# Engineering a minibinder against an HTH LytTR-type domain

The target is a bacterial HTH LytTR-type domain-containing protein.

Target sequence: MGNVLDIPRAPVTTVTGLRPRVHRRPRVSRVVARRNKSLVFLDPKKIWAFEAADRLTFVHSREGRFAIDLSLAAIEASFGRALFRVHRNWVVNLAYVKELERVMGGTSLTIGGDLERGEQTIRAPVSHDRAKALRNVLLKNATGLRNL

Starting binder, the first template: MTQRQKENMLALRLFRVDMLREEVEGVDSAEARRLMEELEDLADKLEEAVDRGRGFDRNFDRFRDGAERLHEHLERVQQ

Computed backbone of the complex, before any changes:
Amino acid sequence: MGNVLDIPRAPVTTVTGLRPRVHRRPRVSRVVARRNKSLVFLDPKKIWAFEAADRLTFVHSREGRFAIDLSLAAIEASFGRALFRVHRNWVVNLAYVKELERVMGGTSLTIGGDLERGEQTIRAPVSHDRAKALRNVLLKNATGLRNL
Amino acid sequence: MTQRQKENMLALRLFRVDMLREEVEGVDSAEARRLMEELEDLADKLEEAVDRGRGFDRNFDRFRDGAERLHEHLERVQQ
Repeated sequence: MGNVLDIPRAPVTTVTGLRPRVHRRPRVSRVVARRNKSLVFLDPKKIWAFEAADRLTFVHSREGRFAIDLSLAAIEASFGRALFRVHRNWVVNLAYVKELERVMGGTSLTIGGDLERGEQTIRAPVSHDRAKALRNVLLKNATGLRNL
Repeated sequence: MTQRQKENMLALRLFRVDMLREEVEGVDSAEARRLMEELEDLADKLEEAVDRGRGFDRNFDRFRDGAERLHEHLERVQQ
């Protein structure tokens, strides 16, 4: 007498809410900035830095410097390795830091394109009280300095 | 906060999610994967709140807290 006990069903412990979202599509979004009267649509992964100047906030990228309608405080969201507040007027994407330079009395960053190819870069100051933390994060991350 | 401001905030937060996801892929931690899944769900809810123009502050606070929990866990396991 074969004992087909009722319903050897596979346990359905992950049917709802517990199932990993292995097929989730990447989310696509753009940061909207301004250039004179026109809008500029920027990929967040390609943004170099945010700068507060003249009571405005600017986003820096390979395409240029554009006004954005957020304060640096509203922009500052990351701790650690992605975005770092280096100065009261600057939040920097650490992936685009190419050089950290110590000069008499201060620290500054070169940010942007490939130095070896002579591509465009910008410079940002680093506050004295942020310099040690920034150096530690850059060395720990290695991605911004060694391009891993 | 205007709708464009919320959309820009969302875009920057989704960038942070991408960065955290890469970090989670680089560690062997079931807790990191669990916290990452929670953060993905919070990101979905934040996006929905932005899209409907309502509930941004509550969903942003929840997102921030979830991202911080994951970040703090990653700092511990990478020490």

The structures and binding effects described here, however plausible, are computed rather than measured.

## The first helix and the acidic face of the second

The first mutant combines Arg13→Ala, Glu47→Gln and Glu75→Asp in the binder, and predicted binding holds steady. Alanine gives up the arginine's hydrogen bond to the backbone of target Ala74, while Gln47 bonds to the backbone of target Pro26 and Asp75 pairs with target Arg81. The binder shifts and loses its salt bridges to target Arg24, so gains and losses may cancel. The template is unchanged.

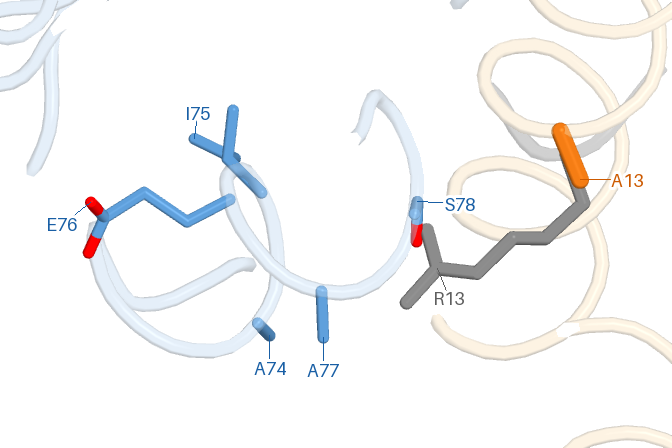
Arg13→Ala beside target residues Ala74 to Ser78, with the old side chain gray, the new one orange and the target blue. These views use one predicted model apiece and draw its polar contacts as dashes; only those that persist from model to model count as bonds in the text.

With Ala11→Asn, Glu37→Met and Glu47→Lys, the modelled interaction is undermined. Asn11 trades contact with target Val31 for a hydrogen bond to the backbone of target Arg30, and Met37 cannot keep the salt bridges to target Arg21 and Arg24. Removing acids opposite this arginine-rich loop plausibly contributes, and the template stays.

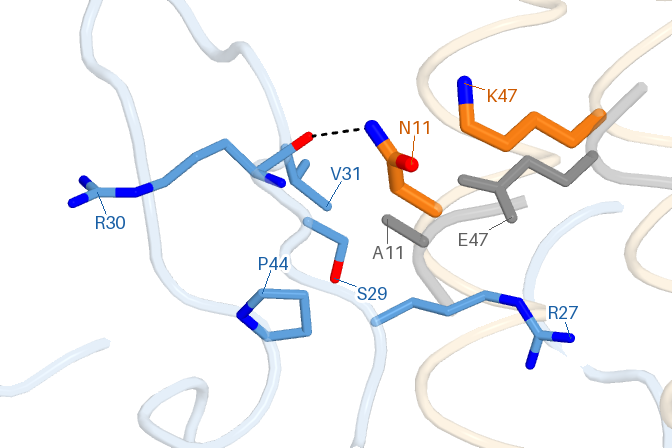
Ala11→Asn and Glu47→Lys with target Arg27, Ser29, Arg30, Val31 and Pro44.

The Met9→Glu, Glu40→Ala mutant looks like a large step backward in the prediction. In the template, Met9 rests against target Leu70 and Ala74, and Glu40 pairs with target Arg27. The mutant cannot be placed reliably, so its contacts are unknown, but either a charge on a nonpolar patch or a lost salt bridge could be costly.

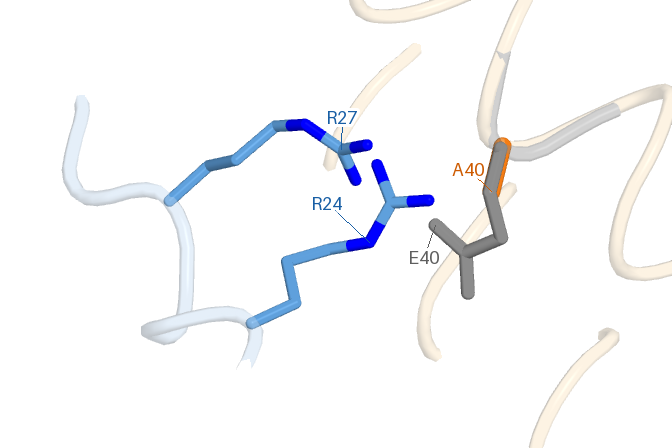
Glu40→Ala near target Arg24 and Arg27, with the mutant laid onto the template's pose.

For Arg4→Glu with Glu40→His, the computed verdict is detrimental. Glu4 turns a like-charge encounter with target Arg34 into a salt bridge, but His40 lets go of target Arg24 and Arg27, and the binder moves. The new pairing apparently fails to repay what is lost elsewhere.

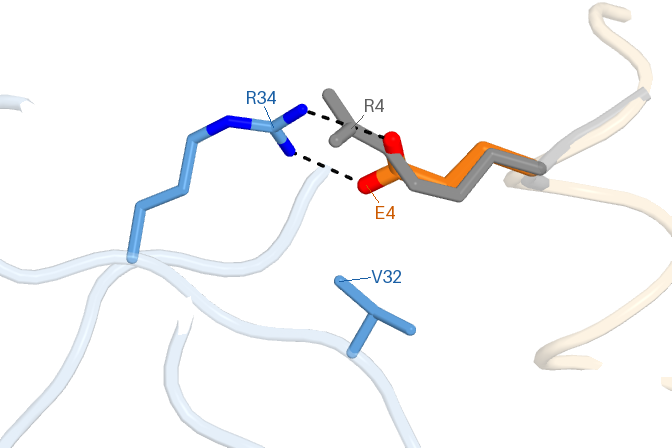
Arg4→Glu with target Val32 and Arg34, the old binder laid onto the new pose.

When Gln5→Lys, Glu23→Lys and Glu68→Asp are tried, predicted binding drops sharply. Lys5 still lies against target Asp69 and Leu70 but lacks glutamine's hydrogen bond to the Asp69 backbone. Lys23 abandons the salt bridge with target Arg81, as charge reversal would suggest, and meets target Arg146 and Leu148 in a shifted pose. Either loss could matter.

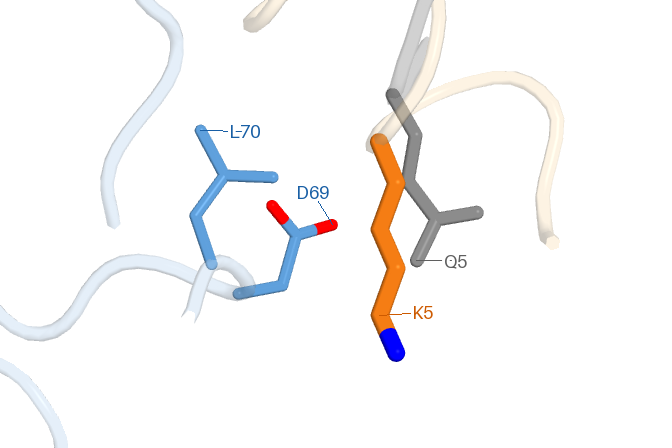
Gln5→Lys beside target Asp69 and Leu70.

Gln5→Met and Leu14→Ala together severely undermine the modelled interaction. Methionine preserves the packing at position 5, but its side chain cannot donate a hydrogen bond to the backbone of target Asp69. Ala14 only grazes target Arg27, which leucine leaned on. The result suggests that packing alone is insufficient at position 5, although the shorter side chain at 14 may share the blame.

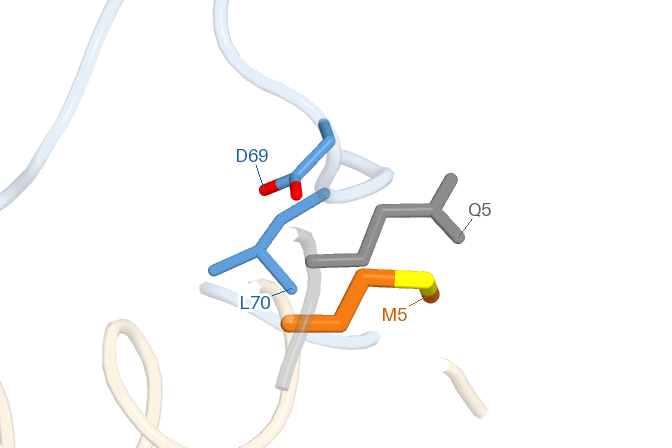
Gln5→Met beside target Asp69 and Leu70.

The Glu23→Asn, Gln78→Lys mutant is predicted to be a major setback. Neutral Asn23 loses the salt bridge to target Arg81, and Lys78 loses glutamine's faint contact with the same residue. Since binder position 78 was hardly engaged, the missing acid is the likelier cause, though a new positive charge near the arginine could also hurt.

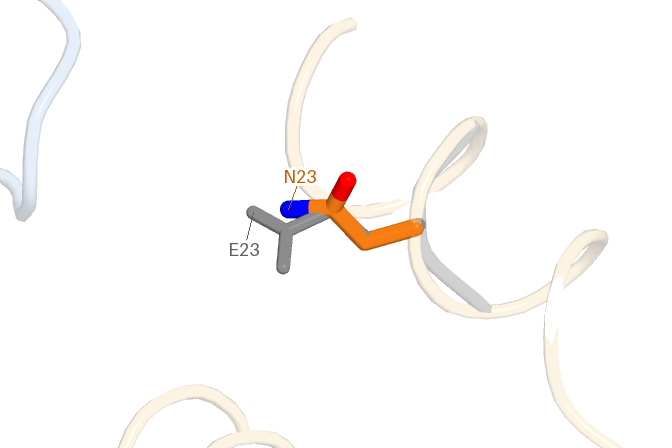
Glu23→Asn, with the old binder laid onto the new pose and no target residue near enough to draw.

For Gln5→Asn, Arg13→Gln and Asp18→Glu, the predicted effect is harmful. Asn5 keeps the bond to the backbone of target Asp69, Glu18 keeps the salt bridge to target Lys45, and Gln13 bonds to target Ser78 instead of Ala74. These modest changes explain little, though binder Asn8 also loses its bond to target Asp69, and binder Leu12 leaves target Ile75.

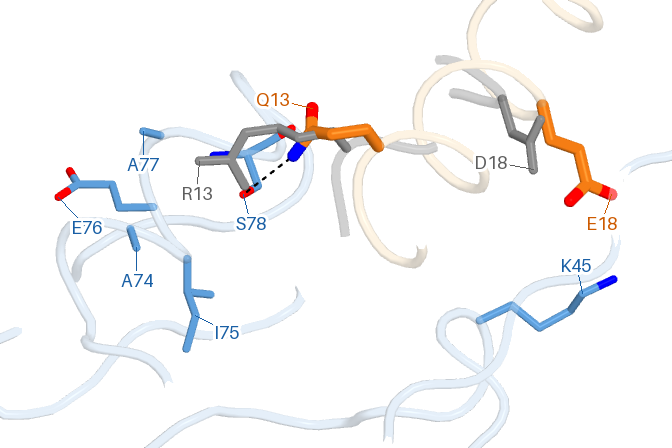
Arg13→Gln and Asp18→Glu with target Lys45 and residues Ala74 to Ser78.

On introducing Asn8→Gln, Ala43→Ser and Asp44→Glu, computed binding falls steeply. Gln8 still reaches the backbone of target Val32 but no longer bonds to target Asp69, and Glu44 loses the salt bridges to target Arg24 and Arg27. Both replacements add only a methylene group, which suggests that reach matters as well as chemistry. The starting design remains the template.

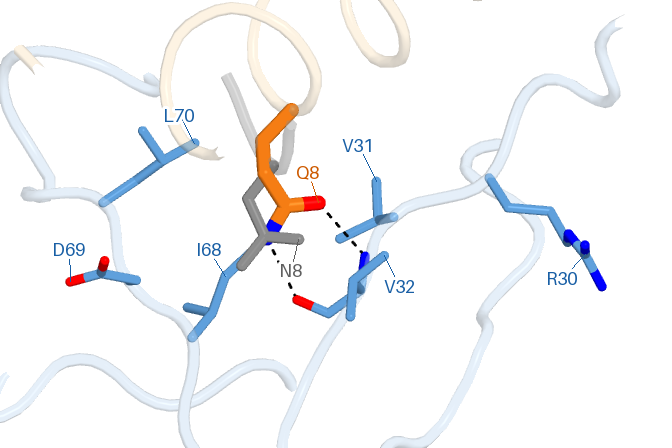
Asn8→Gln among target residues Arg30 to Val32 and Ile68 to Leu70.

## The nonpolar middle of the interface

With Arg4→Leu, Ala11→Val and Arg13→Ser, the modelled interaction is reinforced. Leu4 keeps contact with target Val32 without placing a positive charge beside target Arg34. Where alanine touched only target Val31, Val11 also meets Ser29, Arg30 and Pro44. Ser13 gives up the bond to target Ala74, and the binder resettles with Leu12 against target Ser78 and Phe79. Fuller packing and less repulsion are plausible causes, though neither is isolated. This mutant becomes the template.

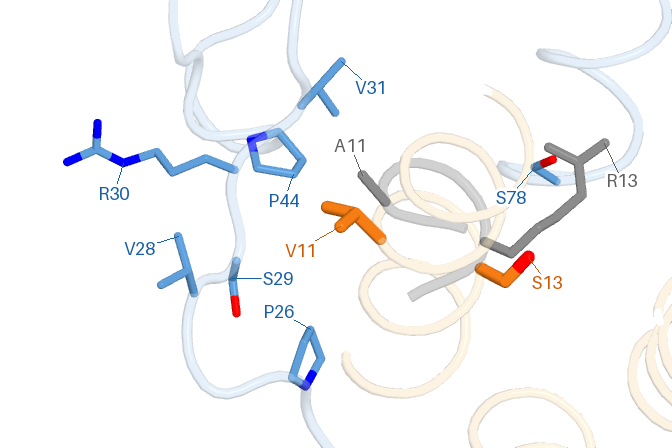
Ala11→Val and Arg13→Ser with target residues including Ser29, Arg30, Val31, Pro44 and Ser78.

The Met9→Gln, Phe15→Tyr, Arg21→Asp mutant looks like a step backward in predicted binding. Gln9 gains hydrogen bonds to target Ala74 and Ser78, Tyr15 keeps phenylalanine's neighbors, and binder Asp21 pairs with target Arg21. However, binder Arg16 loses its bond to the backbone of target Ala77. Stripping water from the new polar groups may also cost more than their bonds return.

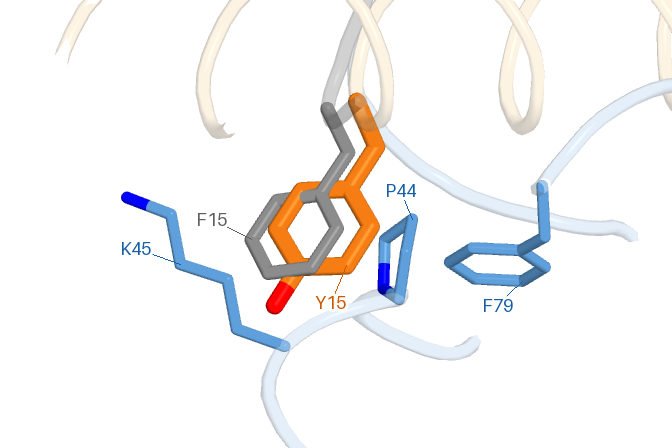
Phe15→Tyr against target Pro44, Lys45 and Phe79.

For Ser13→Gln, Leu14→Asp and Phe63→Asn, the computed verdict is unfavorable. Gln13 remains peripheral and Asp14 gains contact with target Arg27, but the pose changes, separating binder Asn8 from target Val31 and breaking the bond from binder Arg16 to target Ala77. Position 63 has no lasting target contact before or after, so any effect there may act through the binder's own fold.

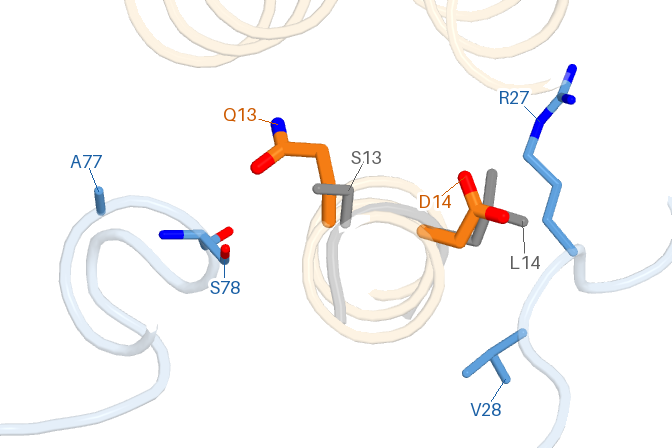
Leu14→Asp and Ser13→Gln with target Arg27, Val28, Ala77 and Ser78, the old binder laid onto the new pose.

When Phe15→Val and Met19→Phe are tried, predicted binding rises. Val15 retains contact with target Pro44, Lys45 and Phe79, and Phe19 takes methionine's place against target Phe79 and Ala82. Salt bridges form from binder Asp18 to target Lys45 and from binder Asp51 to target Arg27. Moving the aromatic bulk one helical turn along may fit this surface better. Both replacements enter the template.

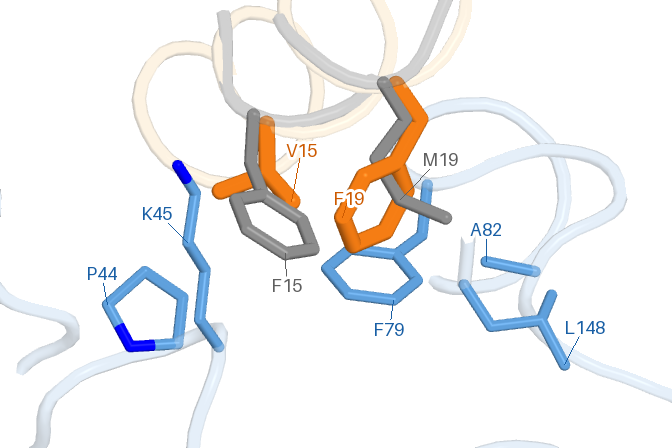
Phe15→Val and Met19→Phe with target Pro44, Lys45, Phe79, Ala82 and Leu148.

## The target surface from Ala77 to Arg81

With Gln5→Val, Arg16→His and Glu23→Gln, the modelled interaction is weakened. Val5 cannot hydrogen-bond to target Asp69, His16 bonds to the backbone of target Ser78 rather than Ala77, and Gln23 loses the salt bridge to target Arg81. The losses at positions 5 and 23 echo earlier mutants, but their shares cannot be separated.

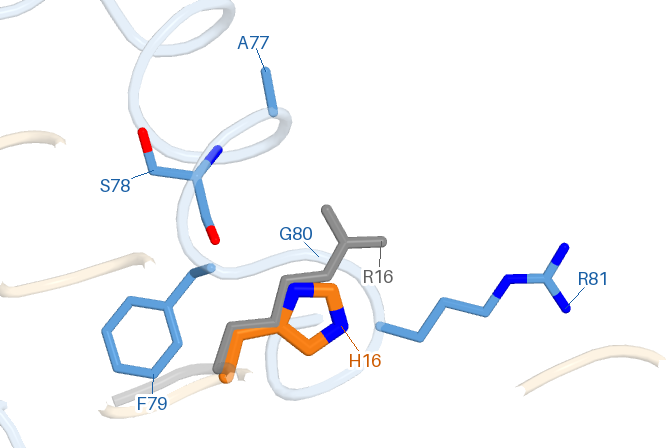
Arg16→His beside target residues Ala77 to Arg81.

The Ser13→Lys, His71→Asp mutant looks far worse in the prediction. Locally it seems attractive, since Lys13 bonds to the backbone of target Ala77 and Asp71 exchanges histidine's hydrogen bond and packing with target Arg81 for a salt bridge. Yet the binder shifts, and its Gln5, Arg16 and Asp51 lose polar links to target Asp69, Ala77 and Arg27, respectively. The new contacts may compete with established ones.

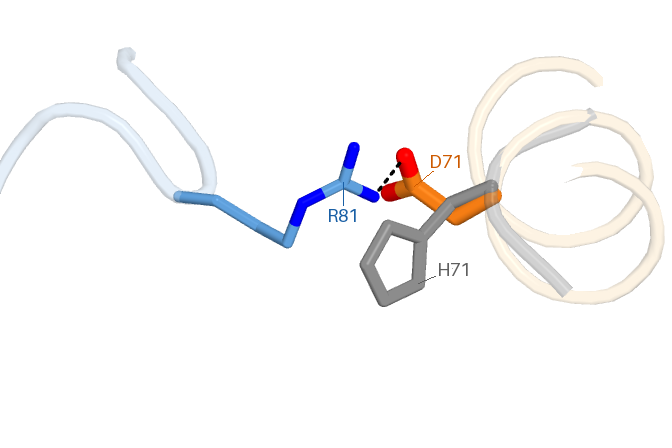
His71→Asp with target Arg81, the old binder laid onto the new pose.

For Glu48→Ala with His71→Tyr, the computed effect is inconsequential. Position 48 does not engage the target in either form. Tyr71 loses histidine's hydrogen bond but still lies against target Arg81, so a ring may suffice there. Neither replacement is carried forward.

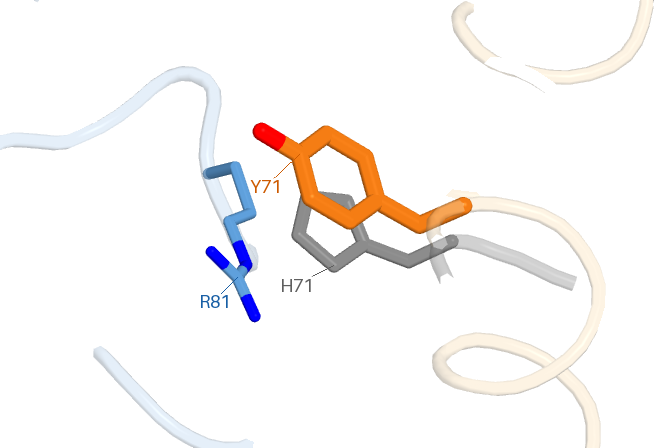
His71→Tyr beside target Arg81.

When His71→Tyr is paired instead with Gln78→Arg, predicted binding stays about level. Tyrosine again rests on target Arg81, while Arg78 loses a marginal contact with it. Binder Asp51 switches from target Arg27 to Arg25, perhaps an even exchange. The template is retained.

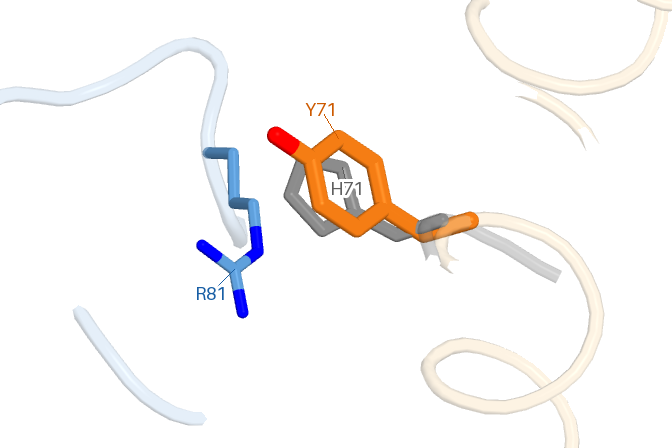
His71→Tyr and target Arg81 in the mutant that also carries Gln78→Arg.

With Leu4→Ile and Arg16→Lys, the modelled interaction is greatly undermined. Ile4 still touches target Val32, and Lys16 reproduces arginine's contacts with target Ala77, Phe79 and Gly80. The salt bridge from binder Asp51 to target Arg27 disappears, but that also happened without penalty in the Glu48→Ala, His71→Tyr mutant. The contacts do not explain so large a decline, and the template stands.

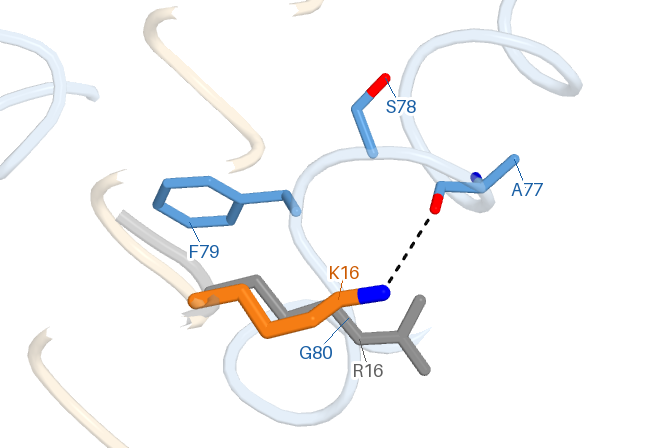
Arg16→Lys beside target residues Ala77 to Gly80.

## The interface as a whole

The best design by prediction carries Arg4→Leu, Ala11→Val, Arg13→Ser, Phe15→Val and Met19→Phe, and its interface is modelled with confidence.

Final sequence: MTQLQKENMLVLSLVRVDFLREEVEGVDSAEARRLMEELEDLADKLEEAVDRGRGFDRNFDRFRDGAERLHEHLERVQQ

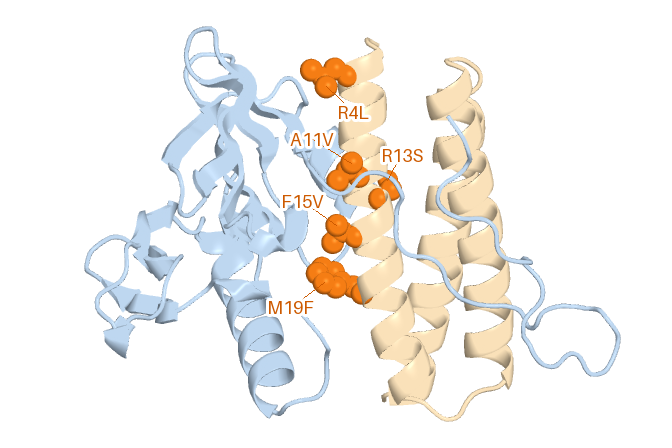
The final complex, with the target pale blue, the binder pale orange and side chains that differ from the start as orange spheres.

The predictions favor a nonpolar stripe along the binder's first helix. Leu4 covers target Val32, Met9 meets target Leu70 and Ala74, and Val11 and Leu12 flank target Val31. Val15 and Phe19 join Leu12 around target Phe79. A small residue is sufficient at binder position 13.

Around this stripe, they favor polar side chains of particular length: Gln5 for target Asp69, Asn8 for the backbone of target Val32, and Arg16 for the backbone of target Ala77. Acids suit the basic rim, with Asp18 facing target Lys45, Glu23 facing target Arg81, and Asp41, Glu47 and Asp51 facing target Arg21 or Arg27. Histidine and tyrosine appear about equally suitable at binder position 71.

Because every mutant combines replacements, the cautions are inferences. The predictions disfavor replacing Gln5, removing the charge of Glu23, stripping engaged acids such as the starting design's Glu37 and Glu40, or putting polar groups at positions 9 and 11. Even conservative changes at positions 8 and 16 accompany large predicted losses, and a new salt bridge is no assurance of improvement when existing contacts give way.